The target is a cupin from Bacillaceae.

Target sequence: MKLYQYAQRKTDSMLYQSYHFNTILSQTGDVKINYISLAPYDYAPKTEATIPKLLLIISGEGWIANSEGRIYVNFGEAVFWKAGEYVEFGSADGMTCISIEGFEISPDTWLQVLHKGTTSS

Starting nanobody, numbered sequentially along the chain: QLQLVESGGGLVQAGGSLRLSCTASGFKLMAGWFRQGPGKEREFVASIDVFPGTTYYADSVKGRFTISRDNAKNTLYLQMNSLKSEDTAVYYCATWGFVPAKTGRPVGAAYWGKGTRVTVSS

The two are predicted to dock like this:
Amino acid sequence: MKLYQYAQRKTDSMLYQSYHFNTILSQTGDVKINYISLAPYDYAPKTEATIPKLLLIISGEGWIANSEGRIYVNFGEAVFWKAGEYVEFGSADGMTCISIEGFEISPDTWLQVLHKGTTSS
Amino acid sequence: QLQLVESGGGLVQAGGSLRLSCTASGFKLMAGWFRQGPGKEREFVASIDVFPGTTYYADSVKGRFTISRDNAKNTLYLQMNSLKSEDTAVYYCATWGFVPAKTGRPVGAAYWGKGTRVTVSS
């Protein structure tokens, strides 16, 4: 499971553009795209990904889970699971997502890796 | 970016009650209260796991303090009853973006408020 940021604005490029855009995905292979709406306390039960899955958080905030615990996710962030990994996510306050499933999805090509974890302080 | 603002501190007599509030631009997965008494290290008071809402308390405050969250207002509360002079401290609100699978005590980076002072007089 890997996390990414897809909505980061570049500071230098903002001076010369009428709008900001980031490429999320570019490929020729088949994909399935779903809109997902979670009401407060909704969640996706733990389910094995049969093919690669990219989840984009487009509104609100929530959590993703693995064997180590639950990790916070916010709008503008994305989560990638390989085939065979377990998918589990939810939201206490509500969130909306777009999921993209496809055999050839490679988010590392376009998206900045986001490192989240614990540090002692 | 993330801002946490505590309020509701003040002077109160022993045996009295006080309600602290923490307003945030957003709580992550765990929110809680810590306190620092005179000449002491910061210590855990109470926390709430935002999902599913499980609460945790330090032994010294169990049965006297109640943590709660108002989702609609992005506000965390600490109801403090039966206050003792030992409860005198600066109280800090905090939130964390990681909840370990087996513990209610987050580890790693937290976002902290500036604190609100509580003084319990005899």

Every structure and outcome we discuss is computed from modelled interfaces, not measured.

## Mutant 1: F98Y and G108I

With F98Y and G108I, the nanobody is predicted to be a poorer binder than the starting design. Binder F98 rests against target E68, G69, I71 and T118, while binder G108 just grazes the target's tail. With an added hydroxyl at one site and a branched side chain at the other, the mutant has no reliable placement. Either mutation could be responsible, and the starting design remains our parent.

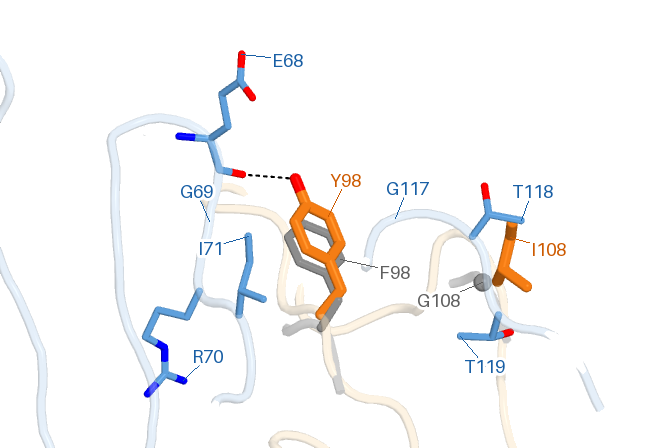
F98Y and G108I near target E68 to I71 and G117 to T119, with old side chains in gray, new ones in orange and target residues in blue. Dashes in these pictures mark polar contacts in a single prediction; some don't hold up in repeat predictions, and the text doesn't count them.

## Mutant 2: G97T

Here's the takeaway for G97T: predicted binding improves. Binder G97 makes a backbone-to-backbone hydrogen bond with target Y72. Threonine keeps that bond and also packs against the tyrosine, and its branched side chain may suit the extended shape needed beside a target strand. Elsewhere, binder K28 gains a hydrogen bond to the same tyrosine, and binder V107 meets target T119. This becomes the parent.

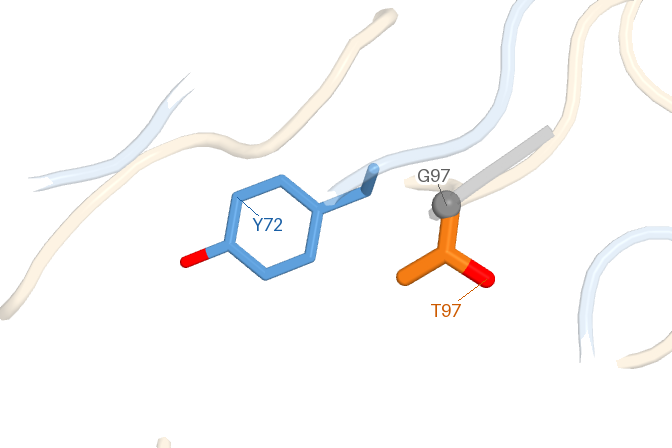
G97T beside target Y72.

## Mutant 3: F98L and V99A

Now, when it comes to F98L with V99A, predicted binding gets much worse. In the parent, binder F98 covers target E68 through I71, and binder V99 both pairs its backbone with target R70 and leans on that residue. Both side chains shrink, plausibly removing support around the paired backbones, and no convincing complex emerges. We keep neither mutation.

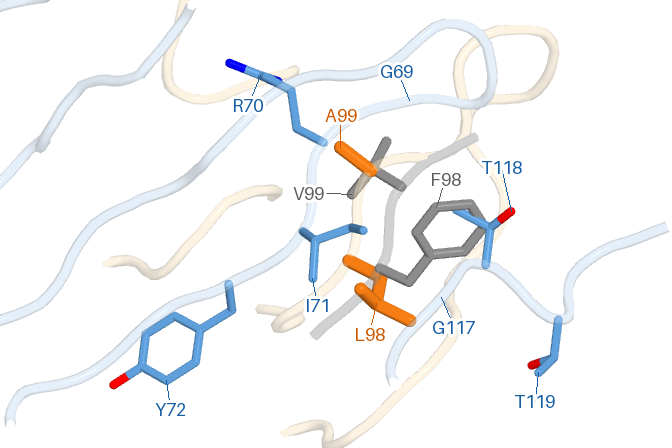
F98L and V99A with target G69 to Y72 and G117 to T119.

## Mutant 4: V99W

V99W is expected to impair binding severely. The binder's valine sits directly against target R70, and with tryptophan there the nanobody cannot be placed with confidence. A large indole may be hard to accommodate where the two backbones come so close. Valine stays.

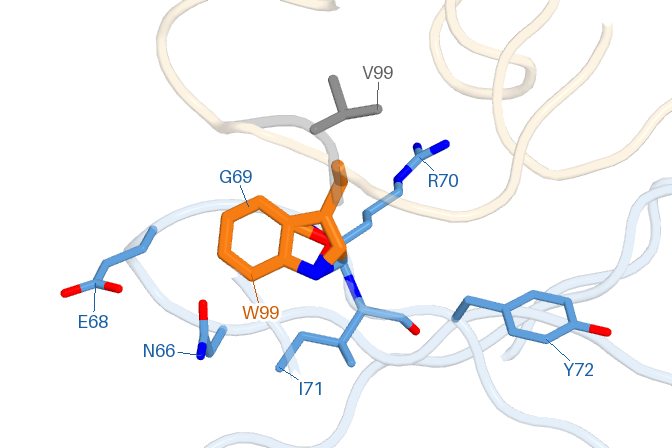
V99W among target N66 and E68 to Y72.

## Mutant 5: F98L and P100E

F98L with P100E gives what is predicted to be a far poorer binder than the parent. Leucine removes the ring lying along target E68 to I71. Binder P100 only brushes target E68 and G69, but glutamate would bring a like charge near E68 and loosen the binder's loop. The mutant's position is too uncertain to separate these ideas, and we drop both mutations.

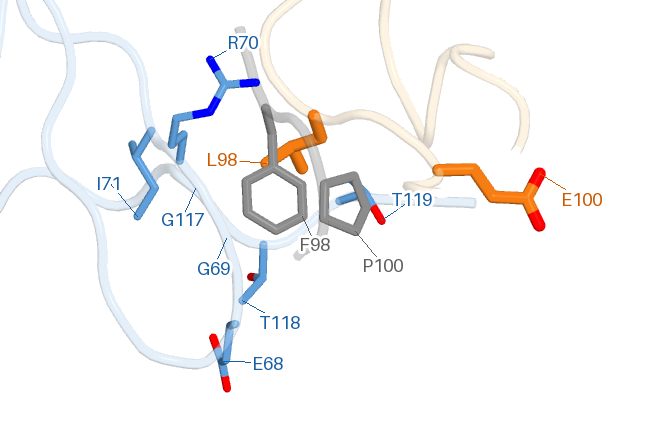
F98L and P100E, overlaid on the parent's pose, near target E68 to I71 and G117 to T119.

## Mutant 6: F27N

The takeaway for F27N is that modelled binding deteriorates. Binder F27 has only a glancing contact with target E61, so its contacts hardly explain why the asparagine mutant finds no settled position. Perhaps the ring supports the loop carrying binder K28 and L29. We keep phenylalanine.

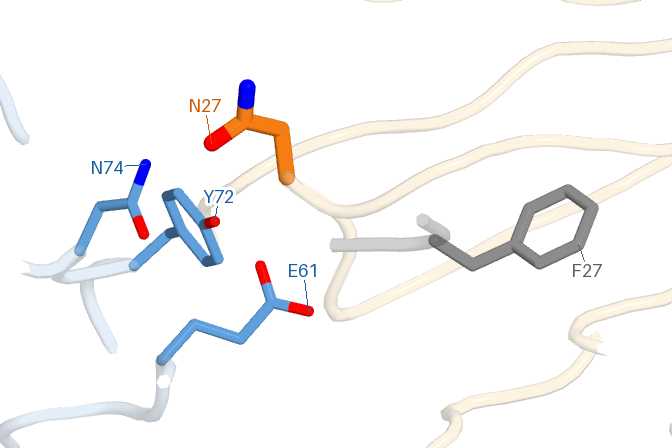
F27N, superimposed on the parent's pose, with target E61, Y72 and N74.

## Mutant 7: V50W and V99Q

When it comes to V50W with V99Q, computed binding gets far worse. Binder V50 lightly touches target Y41 and A92, and tryptophan adds considerable bulk there. Glutamine replaces the compact valine against target R70 with something flexible and polar. Either could account for the lack of a dependable fit, and the parent stands.

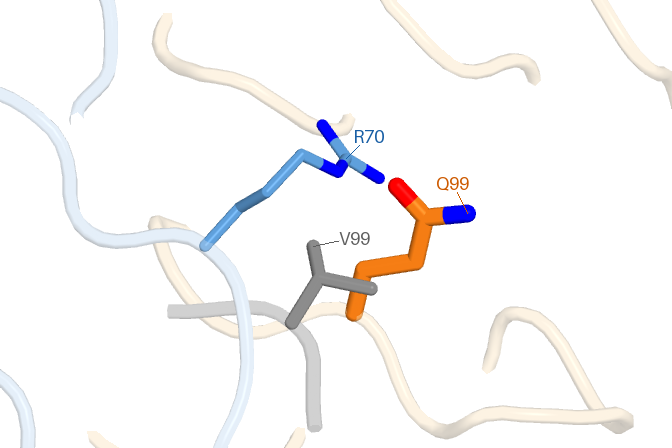
V99Q, laid onto the parent's pose, beside target R70.

## Mutant 8: F98Y

F98Y alone is predicted to impair binding greatly. The only addition is a hydroxyl on the binder ring that lies over target E68 to I71, yet the complex is no longer well defined. That rigidly held polar group may lack room or a partner. We retain F98.

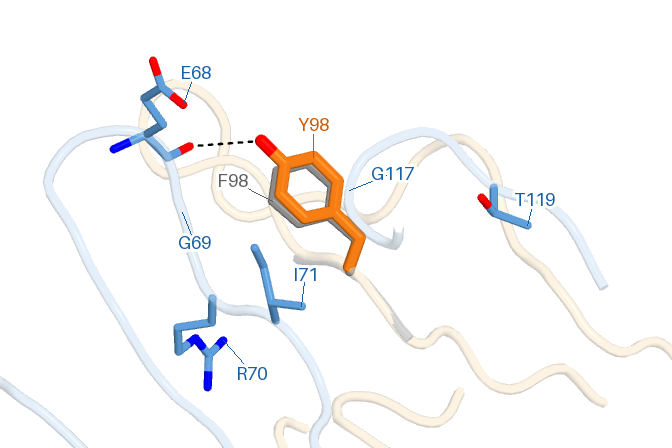
F98Y beside target E68 to I71, G117 and T119.

## Mutant 9: F98M

With F98M, we expect a poorer binder than the parent. Methionine is still hydrophobic, but lacks the flat face that phenylalanine offers target E68 to I71, and its own contacts cannot be assigned reliably. The predicted loss is smaller than with tyrosine, perhaps because a flexible chain adjusts more easily. The parent is unchanged.

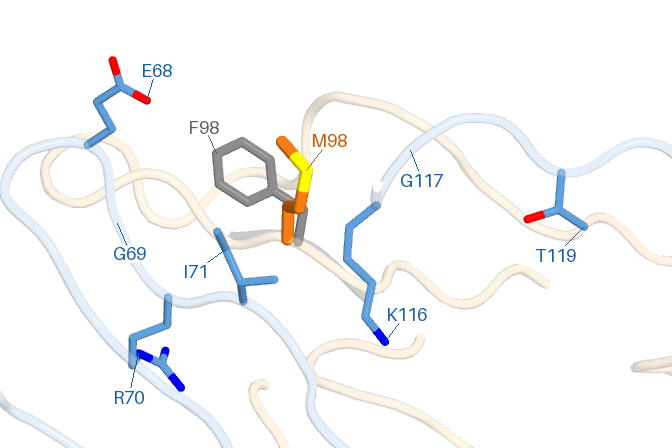
F98M with target E68 to I71, K116, G117 and T119.

## Mutant 10: D49I and V50M

Here's the takeaway for D49I with V50M: predicted binding holds steady. Binder D49 forms a salt bridge with target R70, whereas isoleucine finds no lasting partner. Methionine at binder position 50 skims target Y41 and A92, just as valine does. Meanwhile, binder A101 gains packing against target E68, and binder V107 loses target T119. These contacts don't clearly explain how the lost salt bridge is tolerated. Neither mutation goes forward.

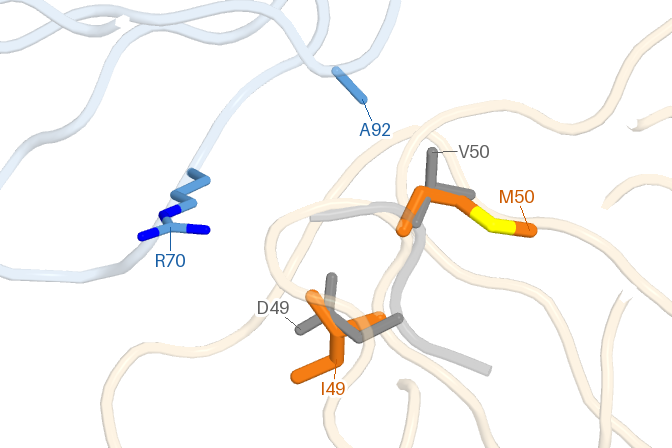
D49I and V50M with target R70 and A92.

## Mutant 11: F98G

As for F98G, modelled binding gets much worse. Glycine removes the entire side chain that meets target E68 to I71, and no trustworthy arrangement remains. Lost packing and a floppier backbone between binder T97 and V99 are both reasonable explanations. We stay with the parent.

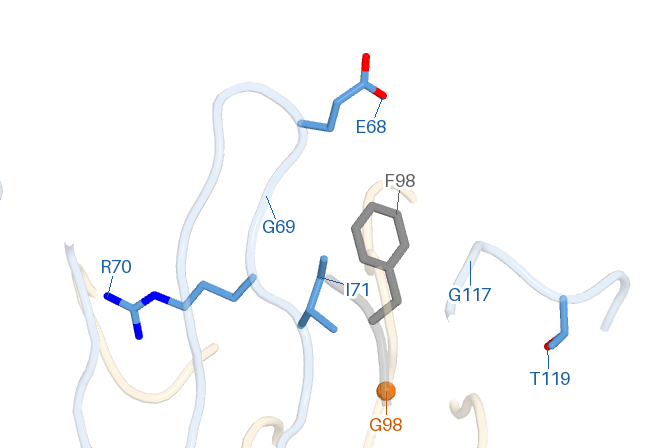
F98G near target E68 to I71, G117 and T119.

## Mutant 12: P52L and F98R

P52L with F98R is predicted to improve binding. Binder P52 has no consistent target contact, and leucine just reaches target R70. Arginine at binder position 98 keeps only the packing on target I71, presumably through its long hydrocarbon stem.

Other contacts disappear: binder F51's backbone hydrogen bond to target R70, binder R69's salt bridge with target D93, and binder V107's packing on target T119. So the contacts don't explain the gain, and we cannot credit either mutation alone. Both enter the new parent.

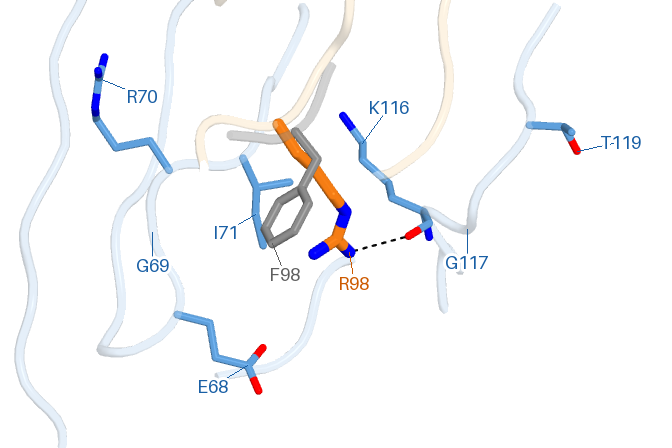
F98R alongside target E68 to I71, K116, G117 and T119.

## Mutant 13: V50L

V50L leaves the binder on par with the parent in the predictions. Leucine, like valine, makes only marginal contact with target Y41 and A92, so the extra carbon seems to find nothing useful to do. We keep valine.

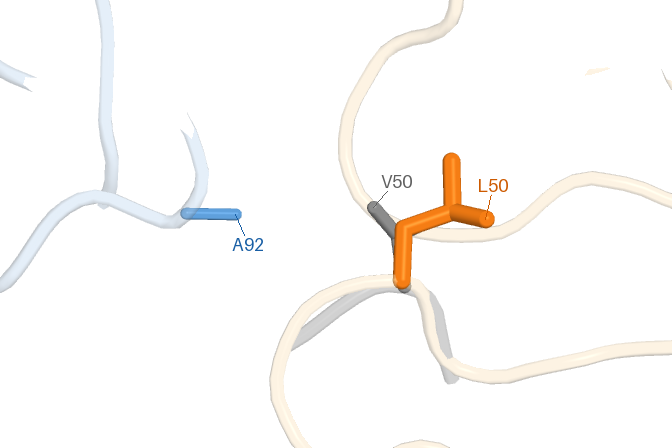
V50L beside target A92.

## Mutant 14: L52S and Y111R

The takeaway for L52S with Y111R is that computed binding deteriorates sharply. Small, polar serine replaces the binder leucine that grazes target R70. Binder Y111 has no regular partner on the target, so any effect of arginine there may be indirect. Such sparse contacts don't tell us why the mutant lacks a clear placement, and we take neither mutation.

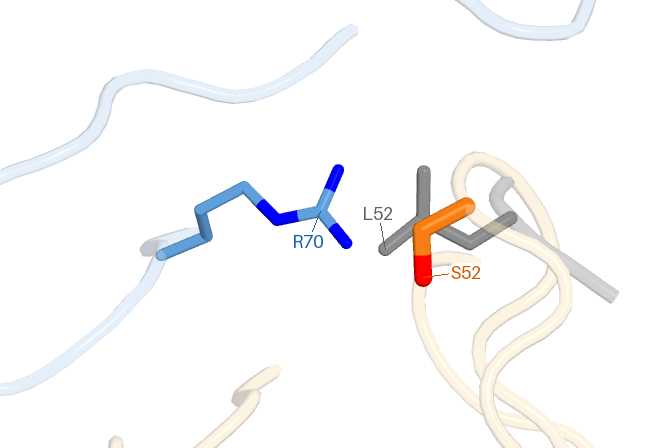
L52S next to target R70.

## Mutant 15: R98K and Y111W

Now, with R98K and Y111W, predicted binding gets worse. Binder R98 lies against target I71, while lysine instead hydrogen-bonds to the backbone of target K116. Binder position 111 makes no steady contact with either ring. Positive charge alone may be insufficient at position 98, although the tryptophan could also be at fault. The parent stays.

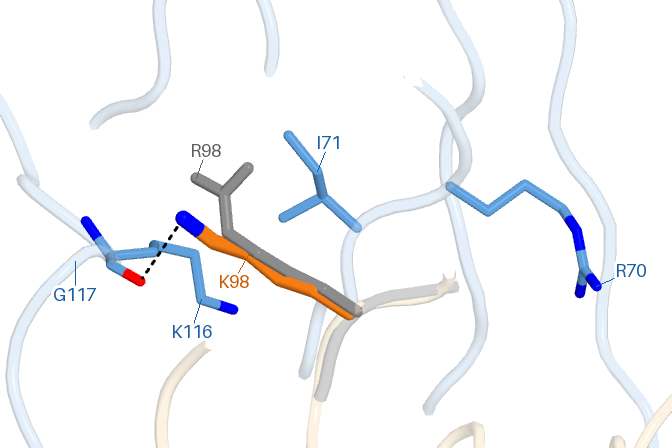
R98K with target R70, I71, K116 and G117.

## Mutant 16: D49M

D49M is expected to impair binding badly. Neutral methionine cannot replace the salt bridge from binder D49 to target R70, and the binding mode becomes uncertain. But remember that isoleucine, alongside V50M, is tolerated here in an earlier parent. The cost may therefore depend on the replacement and its surroundings as well as on charge. We keep aspartate.

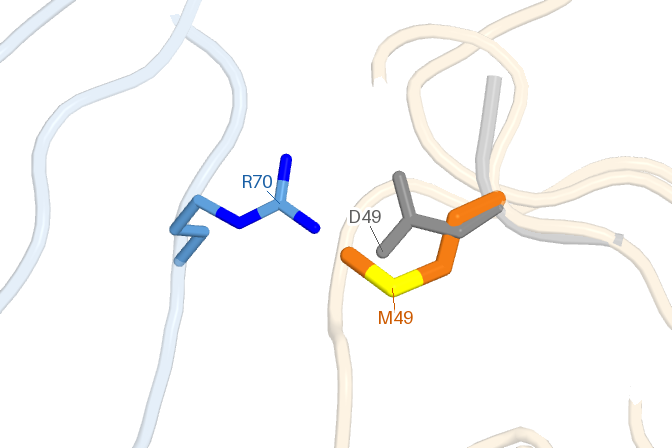
D49M, placed on the parent's pose, beside target R70.

## Mutant 17: L52W

L52W gives a nanobody predicted to bind better than the parent. Where leucine only brushes target R70, tryptophan packs against target Y43, and neighbouring binder F51 adds contact with target D42. The broad indole probably suits this aromatic stretch of strand, reaching a tyrosine that leucine misses. This becomes the parent.

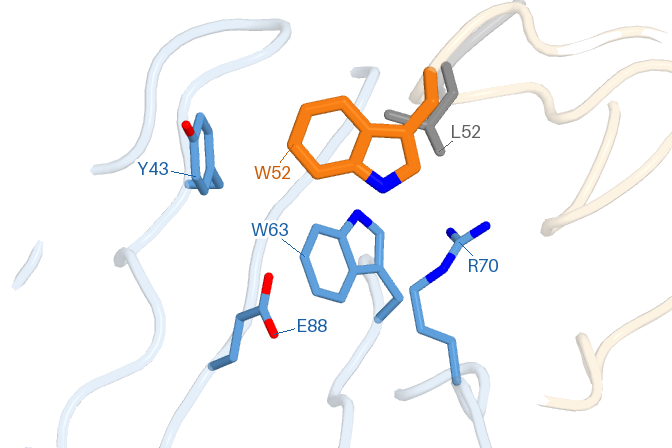
L52W among target Y43, W63, R70 and E88.

## Mutant 18: L29E and T97G

Here's the takeaway for L29E with T97G: predicted binding deteriorates heavily. Binder L29 nestles among target W63, R70, I71 and Y72, where burying a glutamate is likely costly. Glycine at binder position 97 gives up threonine's packing on target Y72. No credible complex appears, and we can't apportion the loss. Neither mutation is kept.

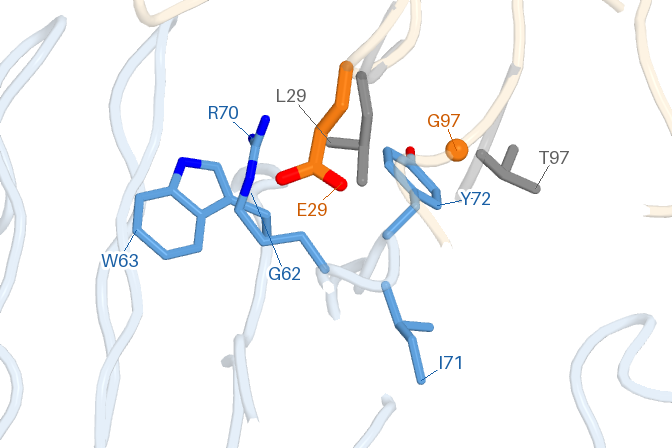
L29E and T97G, overlaid on the parent's pose, with target G62, W63 and R70 to Y72.

## The best design and what the target wants

The best design is mutant 17, which differs from the start by P52W, G97T and F98R. It is predicted to bind far better than the start, with moderate confidence in the modelled interface.

Final sequence: QLQLVESGGGLVQAGGSLRLSCTASGFKLMAGWFRQGPGKEREFVASIDVFWGTTYYADSVKGRFTISRDNAKNTLYLQMNSLKSEDTAVYYCATWTRVPAKTGRPVGAAYWGKGTRVTVSS

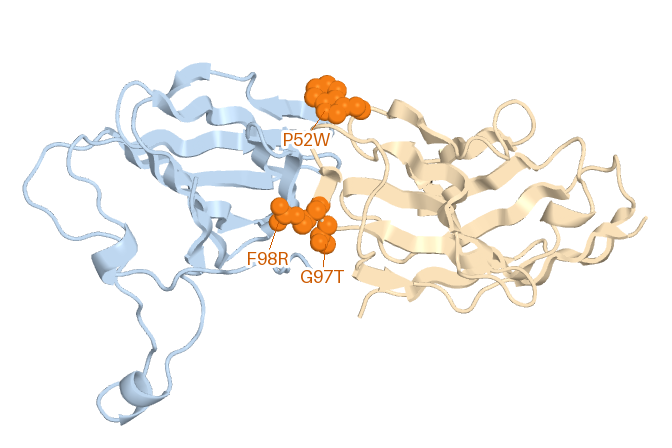
The whole final complex, with the target in pale blue, the binder in pale orange and side chains that differ from the start as orange spheres.

So what does this cupin want? The predictions favor a binder that runs its backbone along the target's, with binder T97, V99 and A101 hydrogen-bonded to target Y72, R70 and E68, respectively. Compact, branched side chains suit binder positions 97 and 99. Between them, the favored residues both pack on target I71: phenylalanine, or arginine when introduced with P52L.

They also favor hydrophobic cover for the target's aromatic residues. Binder L29 meets target W63 and Y72, binder F51 spans target Y41 to Y43, W63, S91 and A92, and binder W52 adds a large ring against target Y43. Around these, binder D49 and K28 form salt bridges with target R70 and E61, and binder R69 and N71 hydrogen-bond to target Y41. Binder K28, F51, R69 and N71 are never mutated here, so their roles rest on modelled contacts alone.

The predictions argue against tyrosine, methionine or glycine at binder position 98, tryptophan at 99, glycine at 97, methionine at 49 and asparagine at 27. Glutamate at 29 and serine at 52 look unfavorable too, though each appears only alongside a second mutation.